The target was a nicotinamidase with this sequence: MEKKKMLLVLNPQVDFITGALPIPGASQAMDSLADYVRTHGSDYVVRLVACKWHPYNHSAFIHKGGKLPAHCVQHSVGAAVWQALLDSLNETKGGFTMLYSGQQVNLDECSVMQNPTSADIVLRLIVALEIEQIDICGLPGDTCVIASASDLAQAVGALSVRVLESCTASFDDGTALKSFLSRSCAD

The starting design was a 68-residue minibinder: MLSKKDKELYKKAVKESGGNPEKFEEDIEEVEGKPIQEKMPALIALKIIMDLAKIKEYKELFKKIVES

This is the structural model for those sequences.
Amino acid sequence: MEKKKMLLVLNPQVDFITGALPIPGASQAMDSLADYVRTHGSDYVVRLVACKWHPYNHSAFIHKGGKLPAHCVQHSVGAAVWQALLDSLNETKGGFTMLYSGQQVNLDECSVMQNPTSADIVLRLIVALEIEQIDICGLPGDTCVIASASDLAQAVGALSVRVLESCTASFDDGTALKSFLSRSCAD
Amino acid sequence: MLSKKDKELYKKAVKESGGNPEKFEEDIEEVEGKPIQEKMPALIALKIIMDLAKIKEYKELFKKIVES
């Protein structure tokens, strides 16, 4: 019997690819993910896309005294899922569901599991659907992917969590994610 | 309070989605009597499961959970 798997895609959003905070290699990584979903998306019981969903007046933004350009603003073009990936997910039987993080003005919630509503949904689905493996991918590989993978590993055990490294892109040269994987997800 | 028919509907949805209906029943009982904000994650998870099972007739069940 095949393992019951969940696909969790993190922040595959225009602002991290071609928009306000572009990550080197992100368009290639998200196009690779779209191809992966076309060929392997049906191997997953459920597909979740977790997106940053910031209010316009988020405290991290420069116009509010923060350090980052406005990005992933609720309902904006920059918050939209990368088109090639969106197409592949919609072409997959069973489709996908969006989860959200960072909706409060003072919270980034870099890990999807730091958002109480999204975390609760993920955990309920894992239990109800008897999920045995969570495959994590998306952006940024050096921050939010690590944070979410770490939080999930604590919740369900490190052997149940896997990062699809070729479907990630990082602001650094990939060093942080490689270090994380050699320490945490190998065991 | 959910009827036997209501419980059978969500158990069918969980089973058709490849899950274990007994594990999910505990999730629904956990939120009984809670404010809507605390019920929302359970309702959203149930909606995802209903969509995976292609079950469309769940409005009365959801209403009962909201009102429980």

The site centred on the target's helical stretch from Thr117 to Leu129. The binder's third helix lay along it, covering the hydrophobic Ile121, Leu125 and Leu129 and reaching Val46 and Thr97 on the target's strands. Its second helix faced the target's Arg124, Val127 and Ala128, while the preceding loop hydrogen-bonded to the target's Lys4, Ala128 and Glu130.

Nothing here was measured; every structure and every outcome was computed. Each variant was built on the best design up to that point, the working design, and compared with it.

P41H replaced a proline in the binder's third helix that rested against the target's Thr117 and Asp120. The prediction was for a worse binder. The histidine kept both contacts and hydrogen-bonded to both residues, but the binder's Asp27 lost its salt bridge to the target's Arg124. The new bonds may not have repaid that loss.

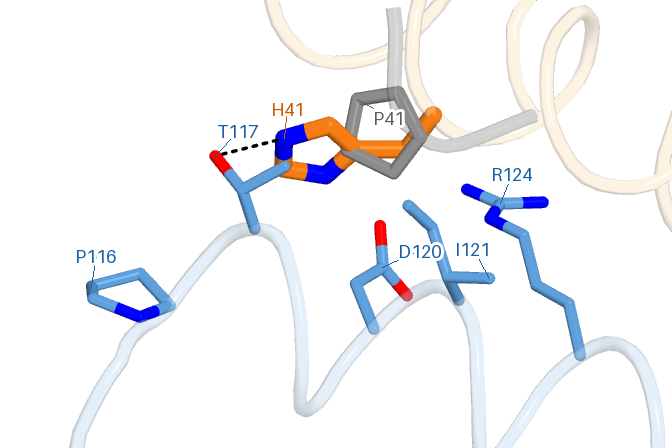
P41H, with the old side chain gray, the new one orange, and target residues including Thr117, Asp120 and Arg124 blue. The close-ups each come from a single predicted structure, whose polar contacts are dashed; the text goes by what most predictions agree on, which may be fewer bonds.

A45I enlarged a third-helix alanine that sat against the target's Arg124 and Leu125. This variant was predicted to bind less strongly than the working design. The isoleucine also reached the target's Ile121, but the binder's Pro41, Ala42 and Ile49 lost contact with the target's Thr117, Arg124 and Leu125, respectively. The extra bulk probably propped the helices apart.

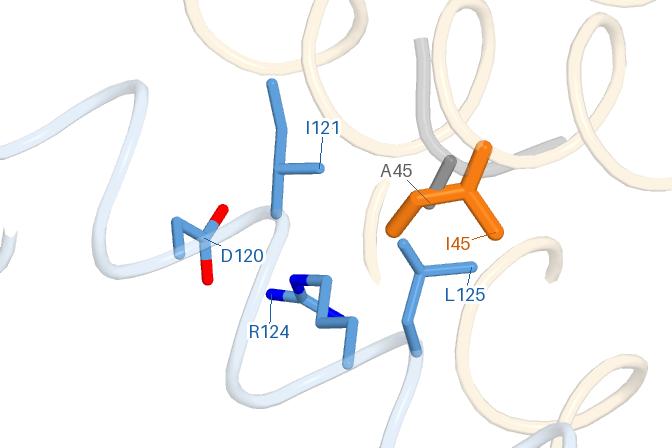
A45I beside the target's Ile121, Arg124 and Leu125.

N20V+L52P changed a loop asparagine that hydrogen-bonded to the target's Ala128 and Glu130, and a third-helix leucine that touched the target's Val46. The binder with both was expected to fall far short of the working design. It could no longer be placed reliably on the target. Proline may have distorted the helix, and valine has no side-chain hydrogen bond to offer, but the two effects were not separated.

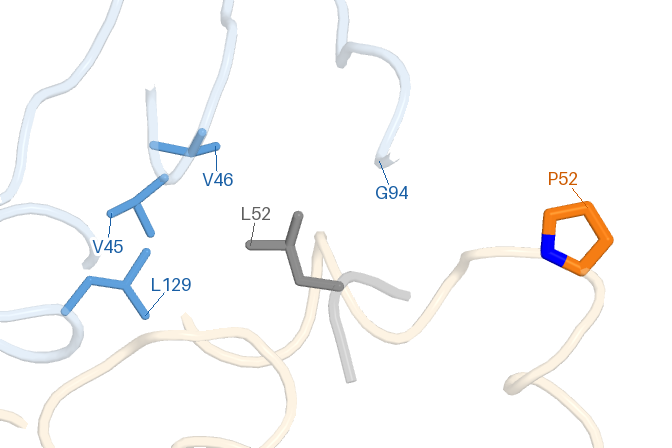
L52P, overlaid on the earlier design's pose, with the target's Val45, Val46, Gly94 and Leu129.

G18A added a methyl group to a loop glycine whose backbone hydrogen-bonded to the target's Lys4. It weakened predicted binding. The alanine had no lasting contact with the target, and the binder's Asp27 lost its salt bridge to the target's Arg124. Glycine can take backbone angles that alanine disfavors, and this loop may have depended on them.

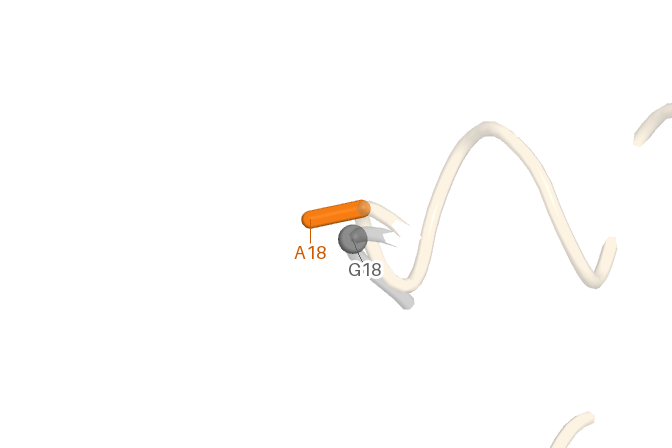
G18A, with no target residue near enough to be drawn.

V14K put a charge in place of a first-helix valine that only grazed the target's Ala128. The computed result was a much worse binder, and no dependable bound arrangement emerged. So marginal a contact hardly explained this; perhaps the valine helped hold the binder's own helices together.

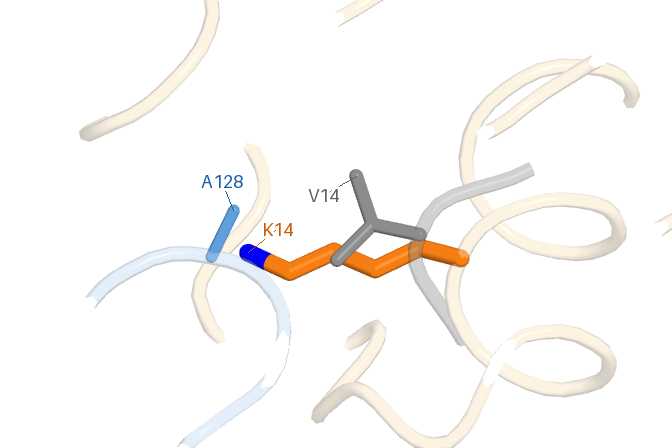
V14K next to the target's Ala128.

Y58P replaced a tyrosine in the loop beyond the third helix, where it made no persistent contact with the target. The variant was predicted to bind more strongly than the working design, and took its place. The proline did not engage the target either, so contacts offered no explanation. It may have stiffened the loop in a useful conformation.

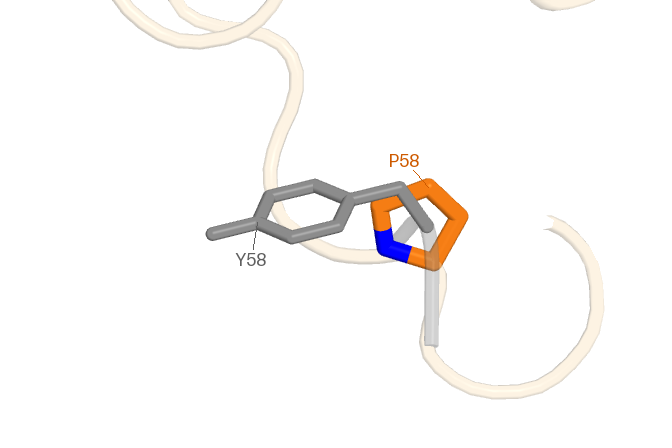
Y58P, with no target residue within drawing distance.

N20K+D27W replaced the asparagine bonded to the target's Ala128 and Glu130, and a second-helix aspartate paired with the target's Arg124. This binder underperformed the working design in the prediction. Its Lys20 kept the backbone bond to Ala128 and formed a salt bridge with Glu130, while its Trp27 lay against Arg124. One charge pair had been traded for another, perhaps unevenly, though either replacement could have carried the cost.

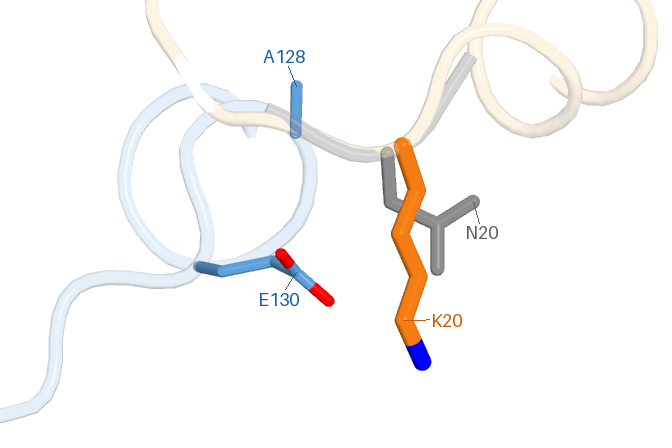
N20K with the target's Ala128 and Glu130.

G19H+I48T altered a loop glycine that skimmed the target's Ala128, Leu129 and Glu130, and a third-helix isoleucine seated on the target's Thr97 and Leu125. The pair greatly weakened modelled binding. The histidine hydrogen-bonded to the Leu129 backbone and the threonine to Thr97, but the binder's Asn20 lost its hold on Ala128 and Glu130. The histidine may have displaced the loop, and the threonine brought less hydrophobic surface.

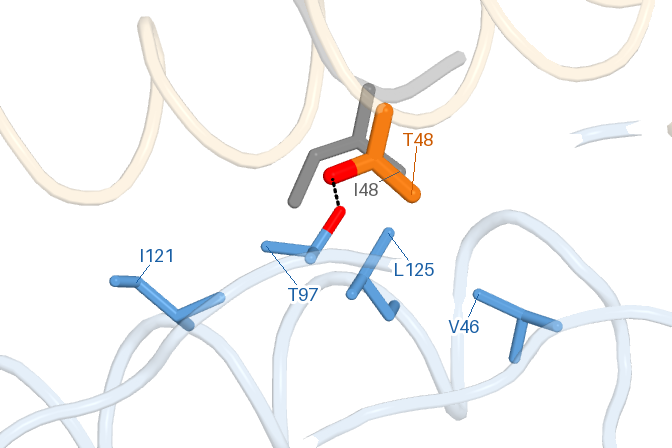
I48T among the target's Val46, Thr97, Ile121 and Leu125.

S17Q+E29K lengthened a first-helix serine that brushed the target's Val45 and Leu129, and reversed a second-helix charge with no regular target partner. The prediction pointed to a better binder, and both replacements were carried forward. The glutamine settled against Leu129, while the lysine found no steady partner. The longer side chain plausibly covered more of the leucine, although the charge reversal could also have helped.

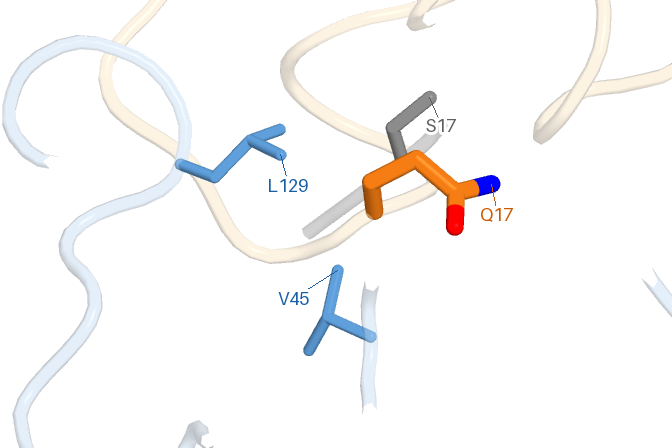
S17Q near the target's Val45 and Leu129.

E30Q+K54W neutralized a second-helix glutamate that formed a salt bridge with the target's Arg124, and replaced a loop lysine just within reach of the target's Lys93. The variant was computed to bind far less strongly than the working design. The glutamine let go of Arg124, and the tryptophan made only glancing contact with Lys93. The lost salt bridge was a likely cause, though an exposed tryptophan may have added to it.

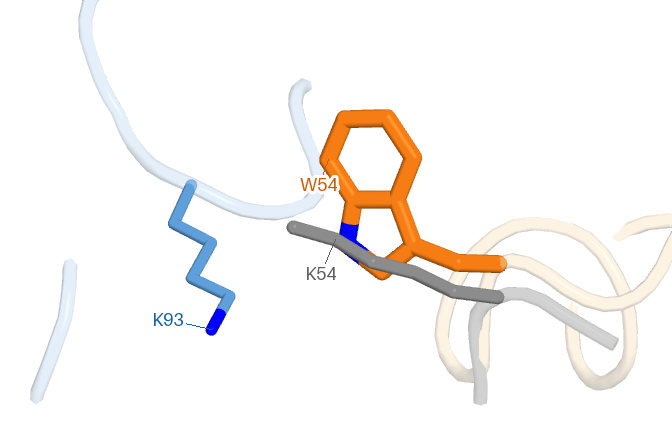
K54W beside the target's Lys93.

F24Y+A42D changed a second-helix phenylalanine lying on the target's Ala128 and a third-helix alanine lying on its Arg124. The binder with these was predicted to trail the working design by a wide margin, and its position on the target became uncertain. An aspartate near an arginine can look attractive, but burying either a carboxylate or a hydroxyl means stripping away water, which may have been too costly here.

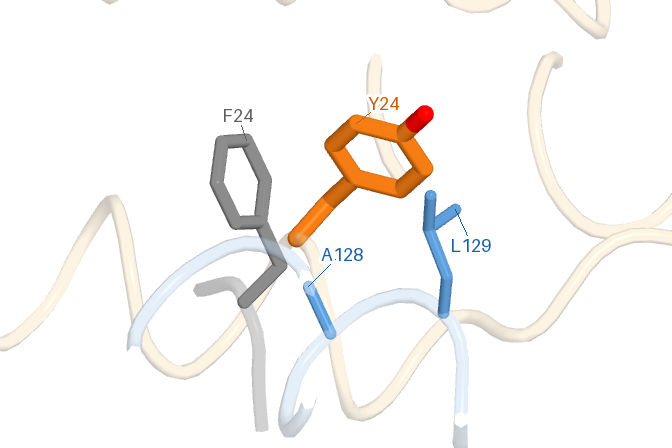
F24Y, superimposed on the earlier design's pose, with the target's Ala128 and Leu129.

K23F+I49M replaced a second-helix lysine that leaned on the target's Val127 and a third-helix isoleucine spanning the target's Leu125 and Leu129. The combination sharply reduced predicted binding. With no trustworthy bound structure, there were no new contacts to read. Flexible methionine may have fitted the leucines less well, or phenylalanine may have crowded the edge of the site.

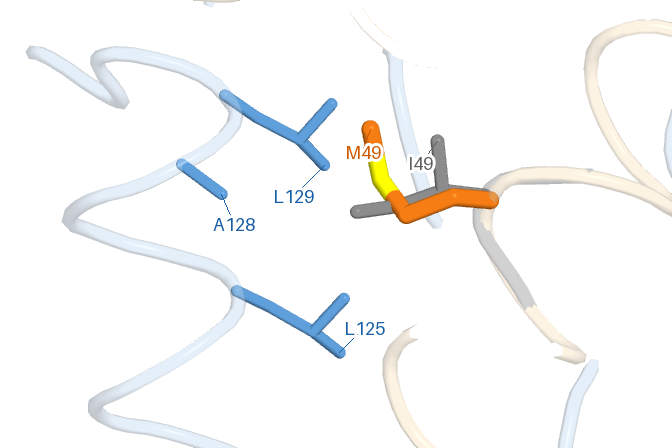
I49M with the target's Leu125, Ala128 and Leu129.

I28L+E38D made conservative replacements in the second and third helices, at positions with no sustained target contact. This was probably a better binder, by the prediction, and it became the working design. The leucine just reached the target's Arg124, the aspartate stayed out of the interface, and the binder's Leu52 picked up the target's Gly94. A subtle resettling of the helices could have been responsible, but neither replacement was tested alone.

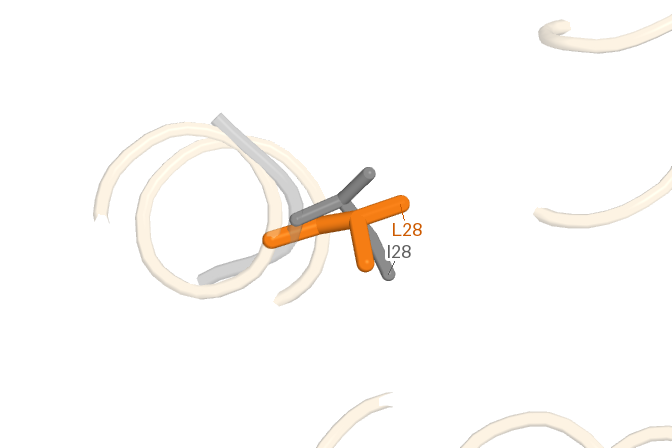
I28L, with no target residue close enough to appear.

A42L enlarged the alanine resting on the target's Arg124. The variant was expected to bind about as strongly as the working design, and was not kept. The leucine still touched Arg124, which gained salt bridges to the binder's Asp27 and Glu30 but lost a bond to the Asp27 backbone and contact with the binder's Ala45. The gains and losses seem to have cancelled.

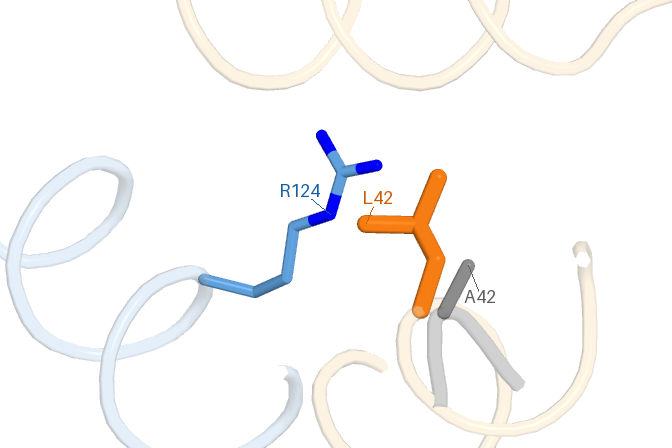
A42L against the target's Arg124.

A42Y put an aromatic ring at the same position facing the target's Arg124. This binder was predicted to fall well below the working design. The tyrosine touched Arg124, and the surrounding contacts shifted much as with leucine, except that the binder's Glu30 gained no salt bridge. That difference seemed small for so large a drop; the rigid ring may simply have been harder to accommodate.

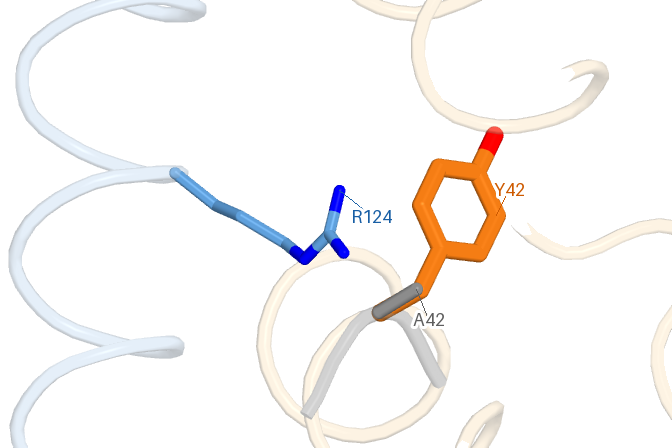
A42Y against the target's Arg124.

G19I+A42L replaced the loop glycine close to the target's Ala128, Leu129 and Glu130, along with the alanine on the target's Arg124. Together they severely weakened computed binding. The isoleucine pressed against Ala128 and Leu129, but the binder's Phe24 lost Ala128 and its Leu52 lost the target's Gly94. Since A42L alone had been roughly neutral, G19I was the probable cause, perhaps by wedging the loop away.

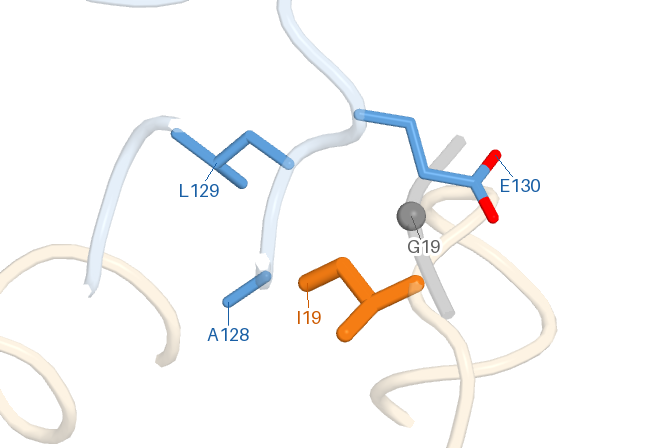
G19I beside the target's Ala128, Leu129 and Glu130.

K23I+I44F changed the lysine on the target's Val127 and a third-helix isoleucine on the target's Ile121. The model indicated a far worse binder. Both new side chains kept those partners, while the target's Arg124 lost its bond to the backbone of the binder's Asp27 and gained a salt bridge to the binder's Glu30. These contacts did not account for the size of the loss.

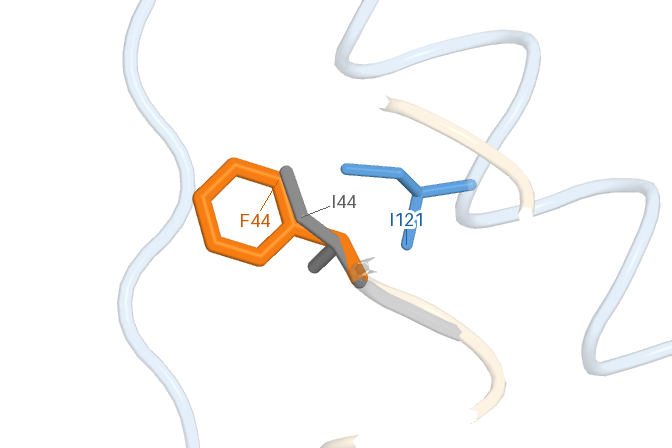
I44F next to the target's Ile121.

Q17V+G19A replaced the glutamine lying on the target's Leu129 and the glycine lightly touching the target's Ala128, Leu129 and Glu130. The variant was predicted to bind much less strongly than the working design. Both new residues contacted Leu129, and the binder's Glu30 paired with the target's Arg124, but the binder's Leu52 left the target's Gly94. Every variant lacking the binder's Gly19 had fared badly, suggesting that the loop needed glycine, although valine, a poor helix former, may have contributed.

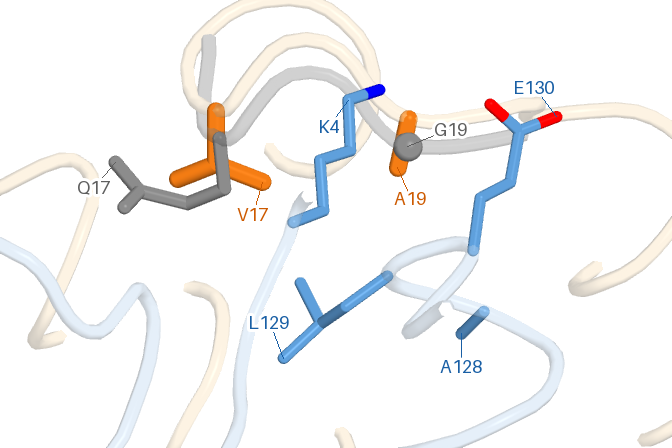
Q17V+G19A with the target's Lys4, Ala128, Leu129 and Glu130.

The best design overall carried S17Q+I28L+E29K+E38D+Y58P: MLSKKDKELYKKAVKEQGGNPEKFEEDLKEVEGKPIQDKMPALIALKIIMDLAKIKEPKELFKKIVES

It was predicted to bind far better than the starting design, with a confidently modelled interface. Of its five new residues, only Gln17 made a substantial contact with the target.

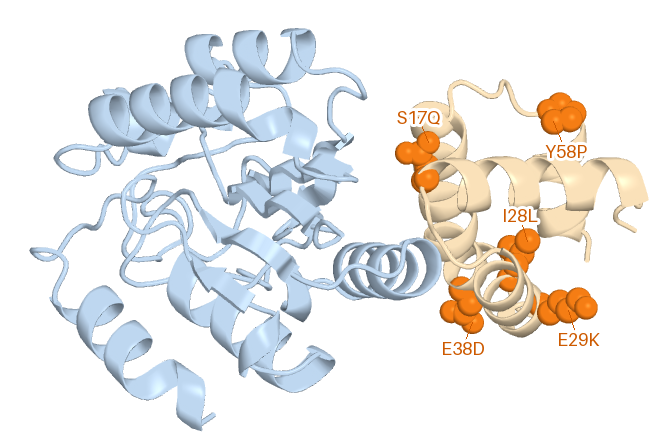
The final complex, with the target pale blue, the binder pale orange, and side chains that differ from the start as orange spheres.

For this target, the predictions favored a closely fitted hydrophobic face on the binder's third helix. Its Pro41 met the target's Thr117 and Asp120, and its aliphatic Ile44, Ile48, Ile49 and Leu52 covered the target's Ile121, Leu125, Leu129, Thr97 and Val46. Binder position 45 did better with alanine than isoleucine, while position 42 accepted alanine or leucine but not tyrosine. On the second helix, the favored binder kept acidic Asp27 and Glu30 near the target's Arg124, with Lys23 and Phe24 against the target's Val127 and Ala128. It also kept Val14, set Gln17 on the target's Leu129, and retained the Gly18-Gly19-Asn20 loop, whose backbone bonded to the target's Lys4 and Ala128. Several of these preferences rested only on paired replacements.

The predictions argued against side chains at the loop glycines, a positive charge at binder position 14, and new contacts gained at the expense of existing ones. The predicted gains came from the rim of the interface and beyond it, with the central residues left as they were.